# Side-chain substitutions in a minibinder against a luciferase-like protein

The starting design is a 63-residue minibinder that lays two strands along strands of its target, a bacterial luciferase-like domain-containing protein, and rests a helix beside them. The structures are predictions, and every effect on binding is a computational judgement drawn from a model's assessment of the interface, with nothing measured.

Target sequence: MRIGFALPQIGPIGGPDAITRVARRAEELGFDSLWVLDRLLYPVNPRAPYPVGDGTLPIKYKRVLDAIETLTFAAARTERIALGTSVLNIPWYNPVLLARRLATLDVLSGGRLRVGLGIGWSPDEYEAAGASWKTRGKGADERVSALKAIWTRVRRHRLQGSEVLHRFETNSEAPSANLHGRIHTRGDETGRT

Starting design: MEIVVKKKFKDGKTIIFLLDVDDDIDEAIEFAKKYVKTKEFEKVLKKKSGIVKLPGKYKVLVI

This is the structural model for those sequences.
Amino acid sequence: MRIGFALPQIGPIGGPDAITRVARRAEELGFDSLWVLDRLLYPVNPRAPYPVGDGTLPIKYKRVLDAIETLTFAAARTERIALGTSVLNIPWYNPVLLARRLATLDVLSGGRLRVGLGIGWSPDEYEAAGASWKTRGKGADERVSALKAIWTRVRRHRLQGSEVLHRFETNSEAPSANLHGRIHTRGDETGRT
Amino acid sequence: MEIVVKKKFKDGKTIIFLLDVDDDIDEAIEFAKKYVKTKEFEKVLKKKSGIVKLPGKYKVLVI
Repeated sequence: MRIGFALPQIGPIGGPDAITRVARRAEELGFDSLWVLDRLLYPVNPRAPYPVGDGTLPIKYKRVLDAIETLTFAAARTERIALGTSVLNIPWYNPVLLARRLATLDVLSGGRLRVGLGIGWSPDEYEAAGASWKTRGKGADERVSALKAIWTRVRRHRLQGSEVLHRFETNSEAPSANLHGRIHTRGDETGRT
Repeated sequence: MEIVVKKKFKDGKTIIFLLDVDDDIDEAIEFAKKYVKTKEFEKVLKKKSGIVKLPGKYKVLVI
């Protein structure tokens, strides 16, 4: 059983002091992991209801720190605790750029990264990201396959002298064709009230 | 690096304690530390996924 804690990423509480405090205290007390969500914007006229509560995106989400940058900051303040996304909305991203960002965080954290991937719920965020809402399922599958291919190719081509590339193999569950269709299909589950 | 696309972890679920904008950080962490030792927490372990309301103002996300 794994017990984690969400970083103070959202709203006015979000900042370097709060993130440091939560990250260090959770590690000191033996929590397994620290978690962030992925939120790109707060729509003025939302095209779809928020999937939790009364369908209204809470006002606190007007200010959300970037998921990967927040985890990178927390990685620098901690030594052992796992760092997770729940979830990154994979159709928003160029897979080559995302693969590099995640690999960089995995190196900087010493292999502590847990990447949760999802699709999200917001047509507004898809538009802002330049991603197709209508084909989001196929877009997610293609990007998962691309990430697996990129990380597998890097591992296959890795030379012993490259410490950065060598870390792609730590804690990896070997990607397979069977995983590319297993995307988290619900909206951003970290959308708490 | 561990990639979790849809997979449940081998040892069961991950239970993520959530923090709201007006929560006291130390109180929220101490609540989480104590609550995981209670019988009430066992009901949270049986949840498949999603947000679960806890006593008081706290919540967890089950993944």

The binder's first strand forms backbone hydrogen bonds with target Leu113 and Val115, while binder Met1 and Ile3 lie against target Trp151. The second strand, binder Thr14 to Phe17, follows the target from Arg2 to Ala6. The binder's first helix covers target Phe5, Phe31 and the helical face around Arg21 and Arg25. Each mutant is built on and compared with the working design, the best one found up to that point.

## The second strand and its flanking loops

The F17T substitution makes the modelled interaction far weaker. Binder Phe17 rests on target Ile3 and Phe5 and forms backbone hydrogen bonds with Gly4 and Ala6. Threonine keeps only a contact with Ala6, the binder shifts, and its Ile15 and Leu19 lose their hold on target Ile3 and Phe5. A small polar side chain probably cannot cover this hydrophobic patch well enough to keep the strand seated.

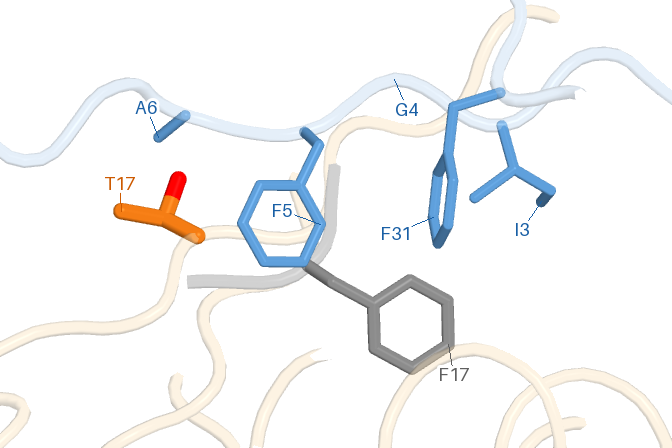
F17T near target Ile3, Phe5 and Phe31, with the old side chain in gray, the new one in orange and target residues in blue. In every panel, a dashed line is a polar contact in that particular model; the discussion ignores those that don't recur across predictions.

With V21E the modelled interaction gets stronger, and this mutant becomes the working design. Binder Val21 touches target Pro12 and Lys60, whereas the glutamate touches only Pro12. Elsewhere, binder Phe9 gains contact with target Val115, and binder Asp11 with target Arg2. An acidic group could suit the neighbourhood of Lys60, but no salt bridge appears, so the local contacts do not explain the gain.

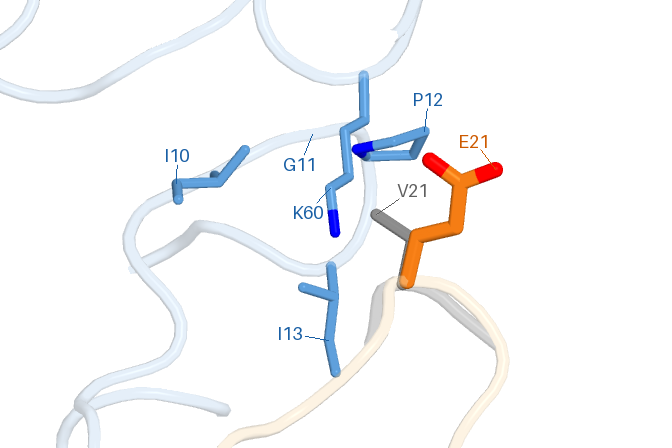
V21E with target Pro12, Ile13 and Lys60.

I16R leaves the modelled interaction much weaker. Binder Ile16 sits against target Phe5, Ala6 and Trp35, and with arginine in its place the binder cannot be positioned reliably. There are no new contacts to interpret, though a long, charged side chain is plausibly a poor match for these nonpolar neighbours.

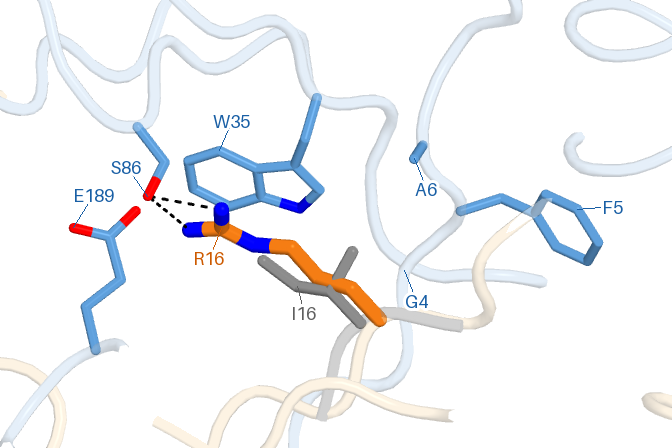
I16R with target Phe5, Ala6 and Trp35.

After F9K, the modelled interaction is essentially unchanged, and the working design keeps its phenylalanine. That ring, in the loop between the binder's first two strands, contacts target Trp35, Arg114 and Val115. Lysine finds no lasting partner, the binder moves, and its Asp11 leaves target Arg2. The contacts do not show why these losses cost so little.

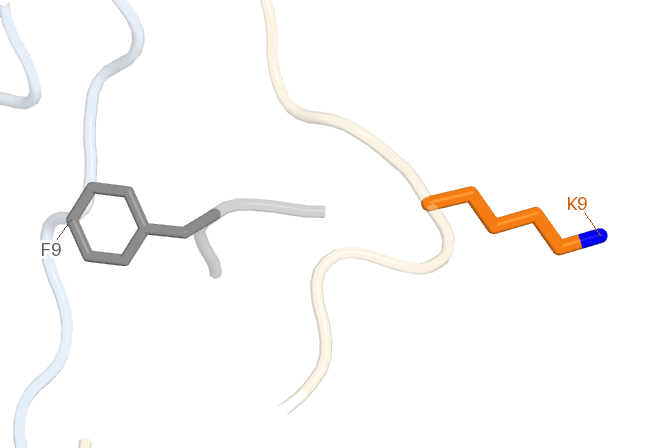
F9K, with the old binder superimposed on the new pose and no target residue near enough to draw.

## The first helix and second strand

Together, I16E and I29V weaken the modelled interaction greatly. No dependable placement emerges, leaving nothing to compare with the contacts of binder Ile16 (target Phe5, Ala6 and Trp35) or binder Ile29 (target Phe5 and Arg25). A charge at position 16 is suspect, given the arginine result, but the shorter side chain at position 29 may also contribute.

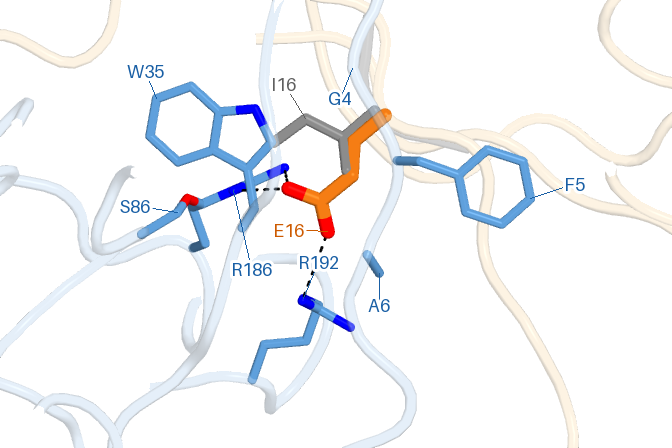
I16E with target Phe5, Ala6, Trp35 and Ser86.

Pairing L18Q with I29L strengthens the modelled interaction, and both are carried forward. Binder position 18 stays marginal: leucine grazes target Ala6, and glutamine grazes Phe5 and Ala6. In the helix, binder Leu29 keeps the isoleucine's contacts with target Phe5 and Arg25 and extends to Ala26 and Phe31. Leucine branches farther from the backbone and generally suits helices, so a better fit is plausible, although neither substitution is tested alone.

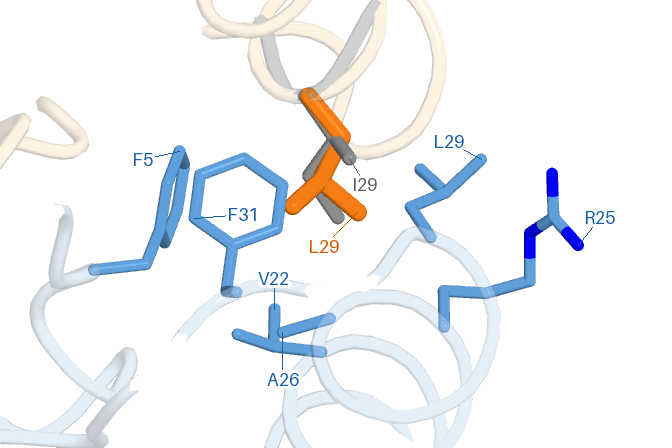
I29L with target Phe5, Arg25, Ala26 and Phe31.

## The first strand and the loop between the strands

The modelled interaction gets stronger with V5W, which joins the working design. Binder Val5 contacts target Leu117 and Ile183. Tryptophan spreads across Leu117, Gly118, Ile119, Ala140 and Val144 and hydrogen-bonds to Asp141, while neighbouring binder Lys6 gains a salt bridge to the same aspartate. The indole seems well matched to this site, offering both a broad nonpolar face and a hydrogen-bond donor.

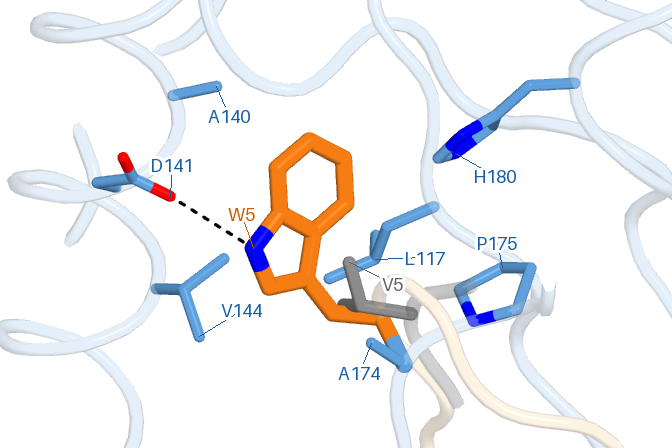
V5W with target Leu117, Ala140, Asp141 and Val144.

Combining K6Q and I15T gives a weaker modelled interaction. At binder position 6, the salt bridge to target Asp141 gives way to a backbone hydrogen bond with Leu117. Binder Thr15 preserves strand pairing with target Arg2 and Gly4 but lacks the isoleucine's contact with Ile3. Binder Trp5, Met1 and Lys13 also lose hydrogen bonds, to target Asp141, Asp106 and Arg2 respectively. Either the missing charge or the reduced hydrophobic cover could be responsible.

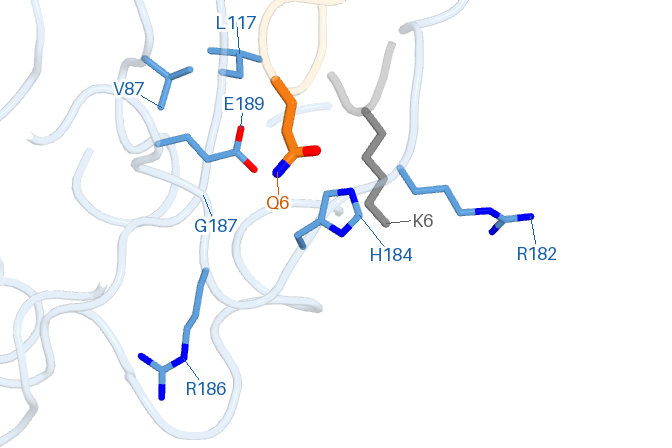
K6Q with target Val87 and Leu117, the old binder superimposed on the new pose.

K13Y produces a far weaker modelled interaction. Lysine and tyrosine at this binder position make the same backbone hydrogen bond to target Arg2, so the local contacts offer no explanation. The binder as a whole shifts, however, and its Met1 leaves target Leu102 and Asp106 and picks up Phe5. The ring may disturb the seating indirectly.

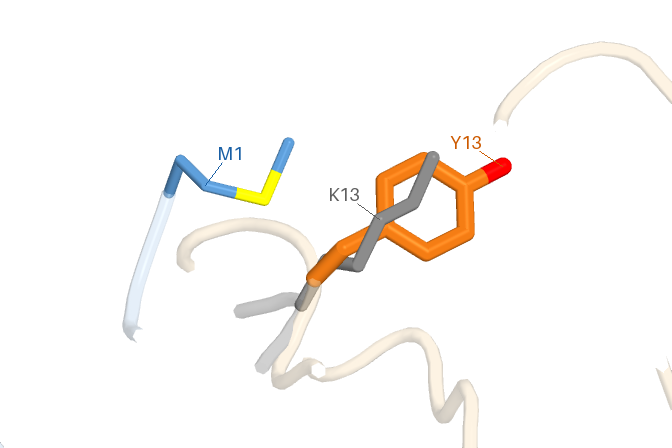
K13Y beside target Met1.

With F9T, the modelled interaction weakens. Threonine replaces none of the ring's contacts with target Trp35, Arg114 and Val115. The binder is displaced, its Ile3 leaves target Leu117, and its Asp11 loses a salt bridge to target Arg114, although binder Glu2 gains one to target Arg2. Lysine also gave up the ring's contacts, in an earlier working design and without a clear penalty, so their loss alone is an incomplete explanation.

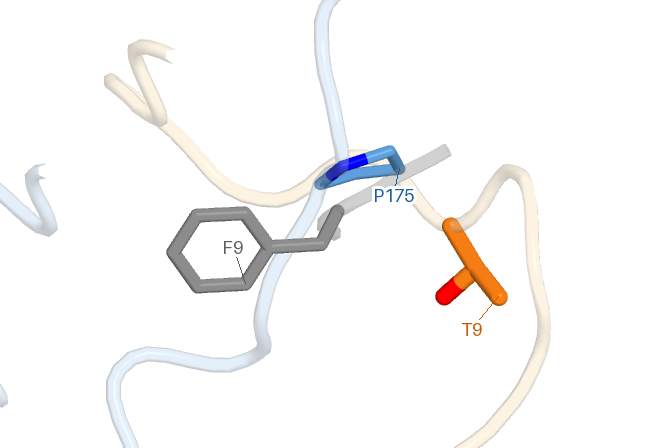
F9T near target Pro175, with the old binder superimposed on the new pose.

The double substitution I3V and I63Q leaves the modelled interaction about level and is not retained. Binder Val3 keeps the contacts with target Val115, Leu117 and Trp151 and adds Leu179. At the binder's C-terminus, glutamine exchanges a nonpolar contact with target Trp35 for a hydrogen bond to Ser86. Both positions may be tolerant, or the effects may cancel.

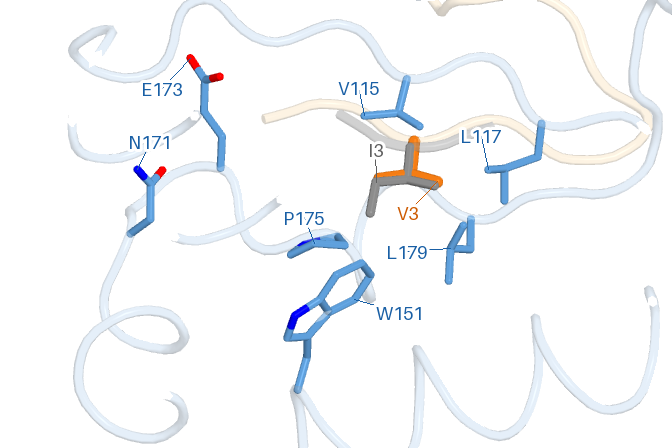
I3V with target Val115, Leu117, Trp151 and Leu179.

K7L weakens the modelled interaction. Binder Lys7 has no consistent target partner, whereas leucine reaches target Ser86 and Val87. Binder Lys6 now makes a backbone hydrogen bond to target Leu117, but both it and Trp5 lose their bonds to target Asp141. The added hydrophobic contact appears to come at the expense of more useful polar ones.

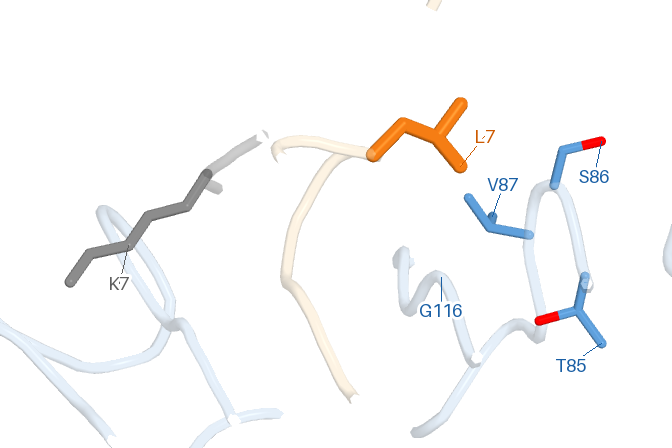
K7L with target Ser86 and Val87, the old binder superimposed on the new pose.

I3M makes no appreciable difference to the modelled interaction, and isoleucine stays. Methionine maintains the contacts with target Val115, Leu117 and Trp151 and also reaches Leu147, while binder Phe9 gains target Gly116. Taken with the valine mutant, this suggests a site that accepts nonpolar side chains of several shapes.

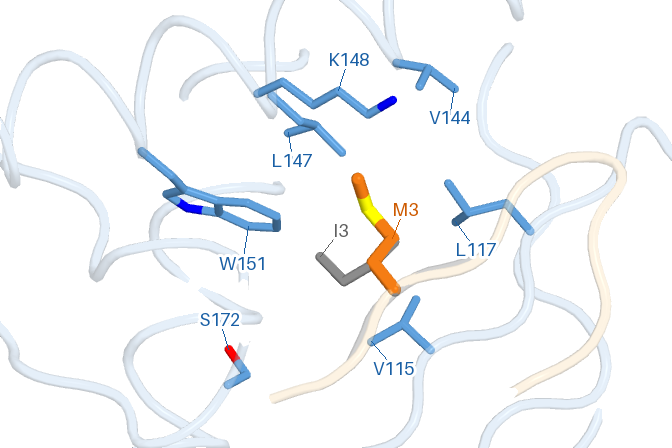
I3M with target Val115, Leu117, Leu147 and Trp151.

## Side chains along the paired strands and nearby positions

Introducing M1A with F17A makes the modelled interaction much weaker. At binder position 1, alanine still touches target Asp106, Leu113 and Trp151 but loses Leu102, Val115 and the backbone hydrogen bond to Asp106. Binder Ala17 keeps its strand pairing and contact with target Phe5 but no longer reaches Ile3. The binder shifts, breaking the bonds from its Trp5 to target Asp141 and its Asp20 to target Lys60. Lost hydrophobic bulk is a likely cause, though it cannot be apportioned between the two sites.

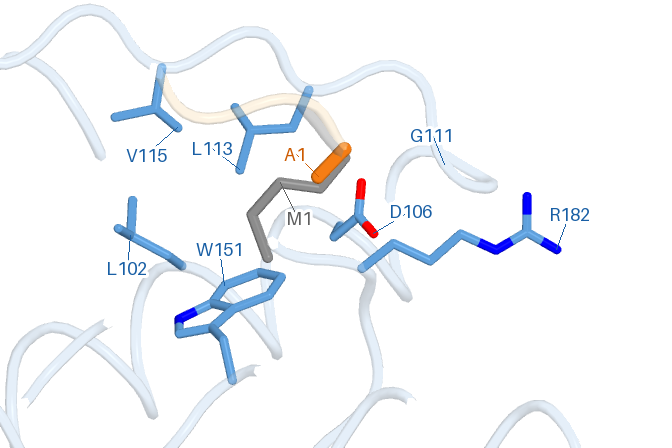
M1A with target Leu102, Asp106, Leu113, Val115 and Trp151.

The modelled interaction is also far weaker with F17Y. Tyrosine retains the phenylalanine's contacts with target Ile3 and Phe5 and its backbone bonds to Gly4 and Ala6, yet binder Trp5 and Lys6 both lose target Asp141. The local contacts do not account for so large an effect. The added hydroxyl may be poorly accommodated, and with the threonine and alanine mutants it points to a site that needs both size and nonpolar character.

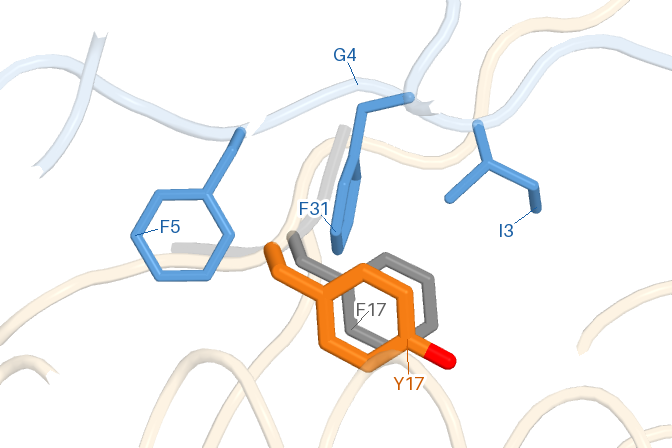
F17Y with target Ile3, Gly4, Phe5 and Phe31.

F9R yields a weaker modelled interaction. Arginine only brushes target Trp35 and Pro175, where phenylalanine lay against Trp35, Arg114 and Val115. As with threonine, binder Asp11 loses its salt bridge to target Arg114 and binder Glu2 moves against that residue. This shared rearrangement may matter more than charge, since lysine at position 9 was tolerated earlier.

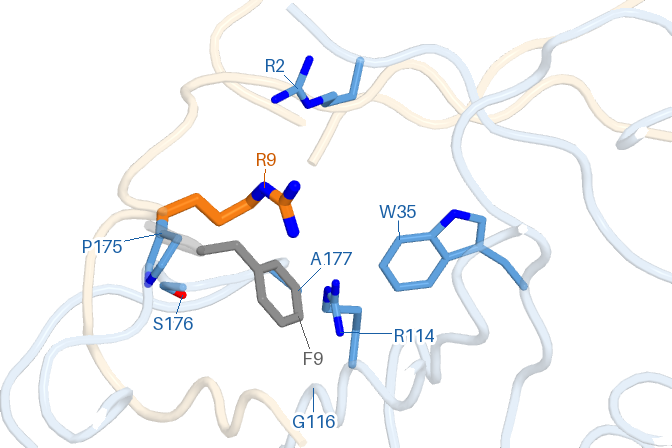
F9R with target Trp35, Arg114 and Pro175.

When I16E is combined with I25M, the modelled interaction weakens sharply. Binder Glu16 touches target Ala6 and Trp35 and hydrogen-bonds to Ser86, but loses Phe5. Binder Met25 keeps target Ile13, Ala18 and Val22 while losing Arg21, and the salt bridge from binder Asp11 to target Arg114 disappears. The two substitutions are not separated, but every mutant with a charge at position 16 fares badly, suggesting that a hydrogen bond cannot replace nonpolar cover there.

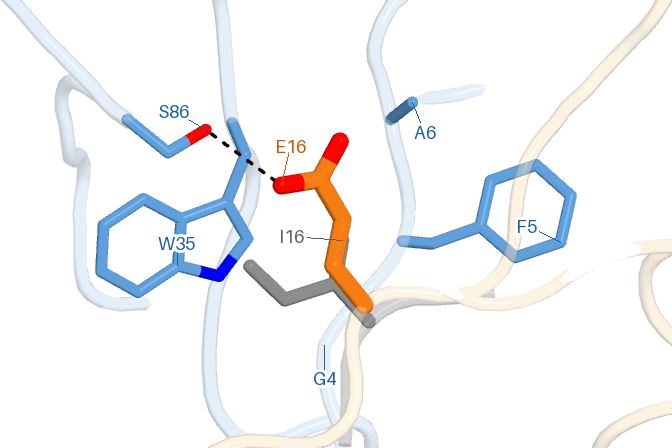
I16E with target Phe5, Ala6, Trp35 and Ser86.

F9T together with I51L weakens the modelled interaction. Binder Thr9 again has no stable target contact, and the salt bridge from binder Asp11 to target Arg114 is again absent. Binder Leu51 reaches target Arg192, whereas the isoleucine had no regular partner. Since F9T alone gives a similar result, it probably accounts for the decline, with no evident rescue from I51L.

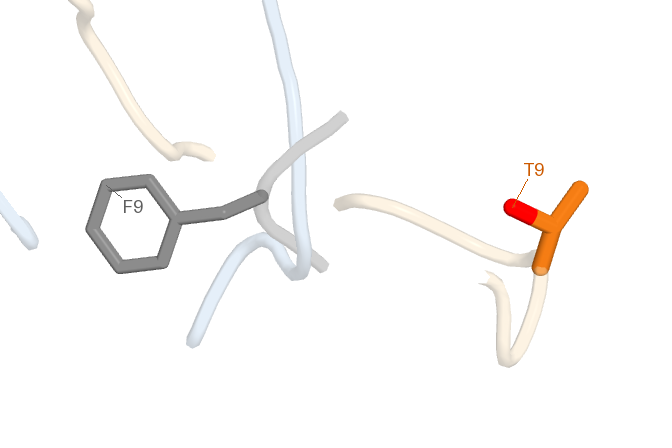
F9T, with the old binder superimposed on the new pose and no target residue within drawing range.

## The assembled interface

The best design overall carries V5W, L18Q, V21E and I29L. Its modelled interaction is far stronger than that of the starting design, and its interface is predicted with confidence.

Final design: MEIVWKKKFKDGKTIIFQLDEDDDIDEALEFAKKYVKTKEFEKVLKKKSGIVKLPGKYKVLVI

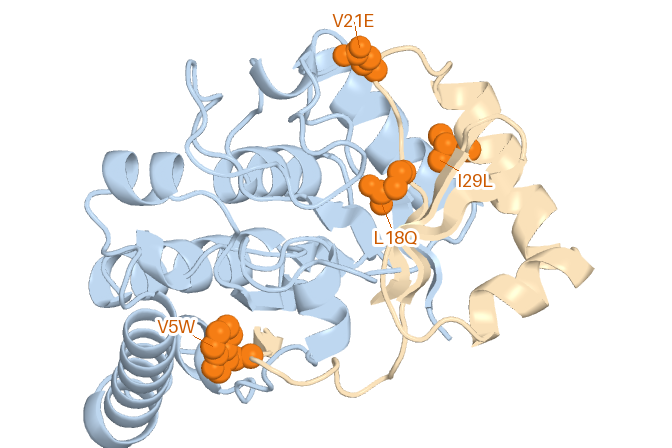
The final complex, with the target in pale blue, the binder in pale orange and side chains that differ from the start as orange spheres.

The predictions favor a binder that pairs strands with target Arg2 to Ala6 and Leu113 to Leu117 and covers the adjoining surfaces with nonpolar side chains. On the second strand, this means phenylalanine at position 17, over target Ile3 and Phe5, and isoleucine at 16, against Phe5, Ala6 and Trp35. At the other strand, the preferred arrangement has Met1 reaching target Leu102 and Trp151, a nonpolar residue of adaptable shape at position 3, and Trp5 and Lys6 both engaging target Asp141. Binder Leu29 beside target Phe31, introduced together with Gln18, and binder Glu21 near target Pro12 and Lys60 complete the favored set.

The predictions disfavor charge at binder position 16, smaller or hydroxyl-bearing residues at 17, tyrosine at 13, and threonine or arginine at 9, where phenylalanine accompanies the salt bridge from binder Asp11 to target Arg114. They also argue against new contacts, such as those of binder Leu7, that cost the bonds to target Asp141.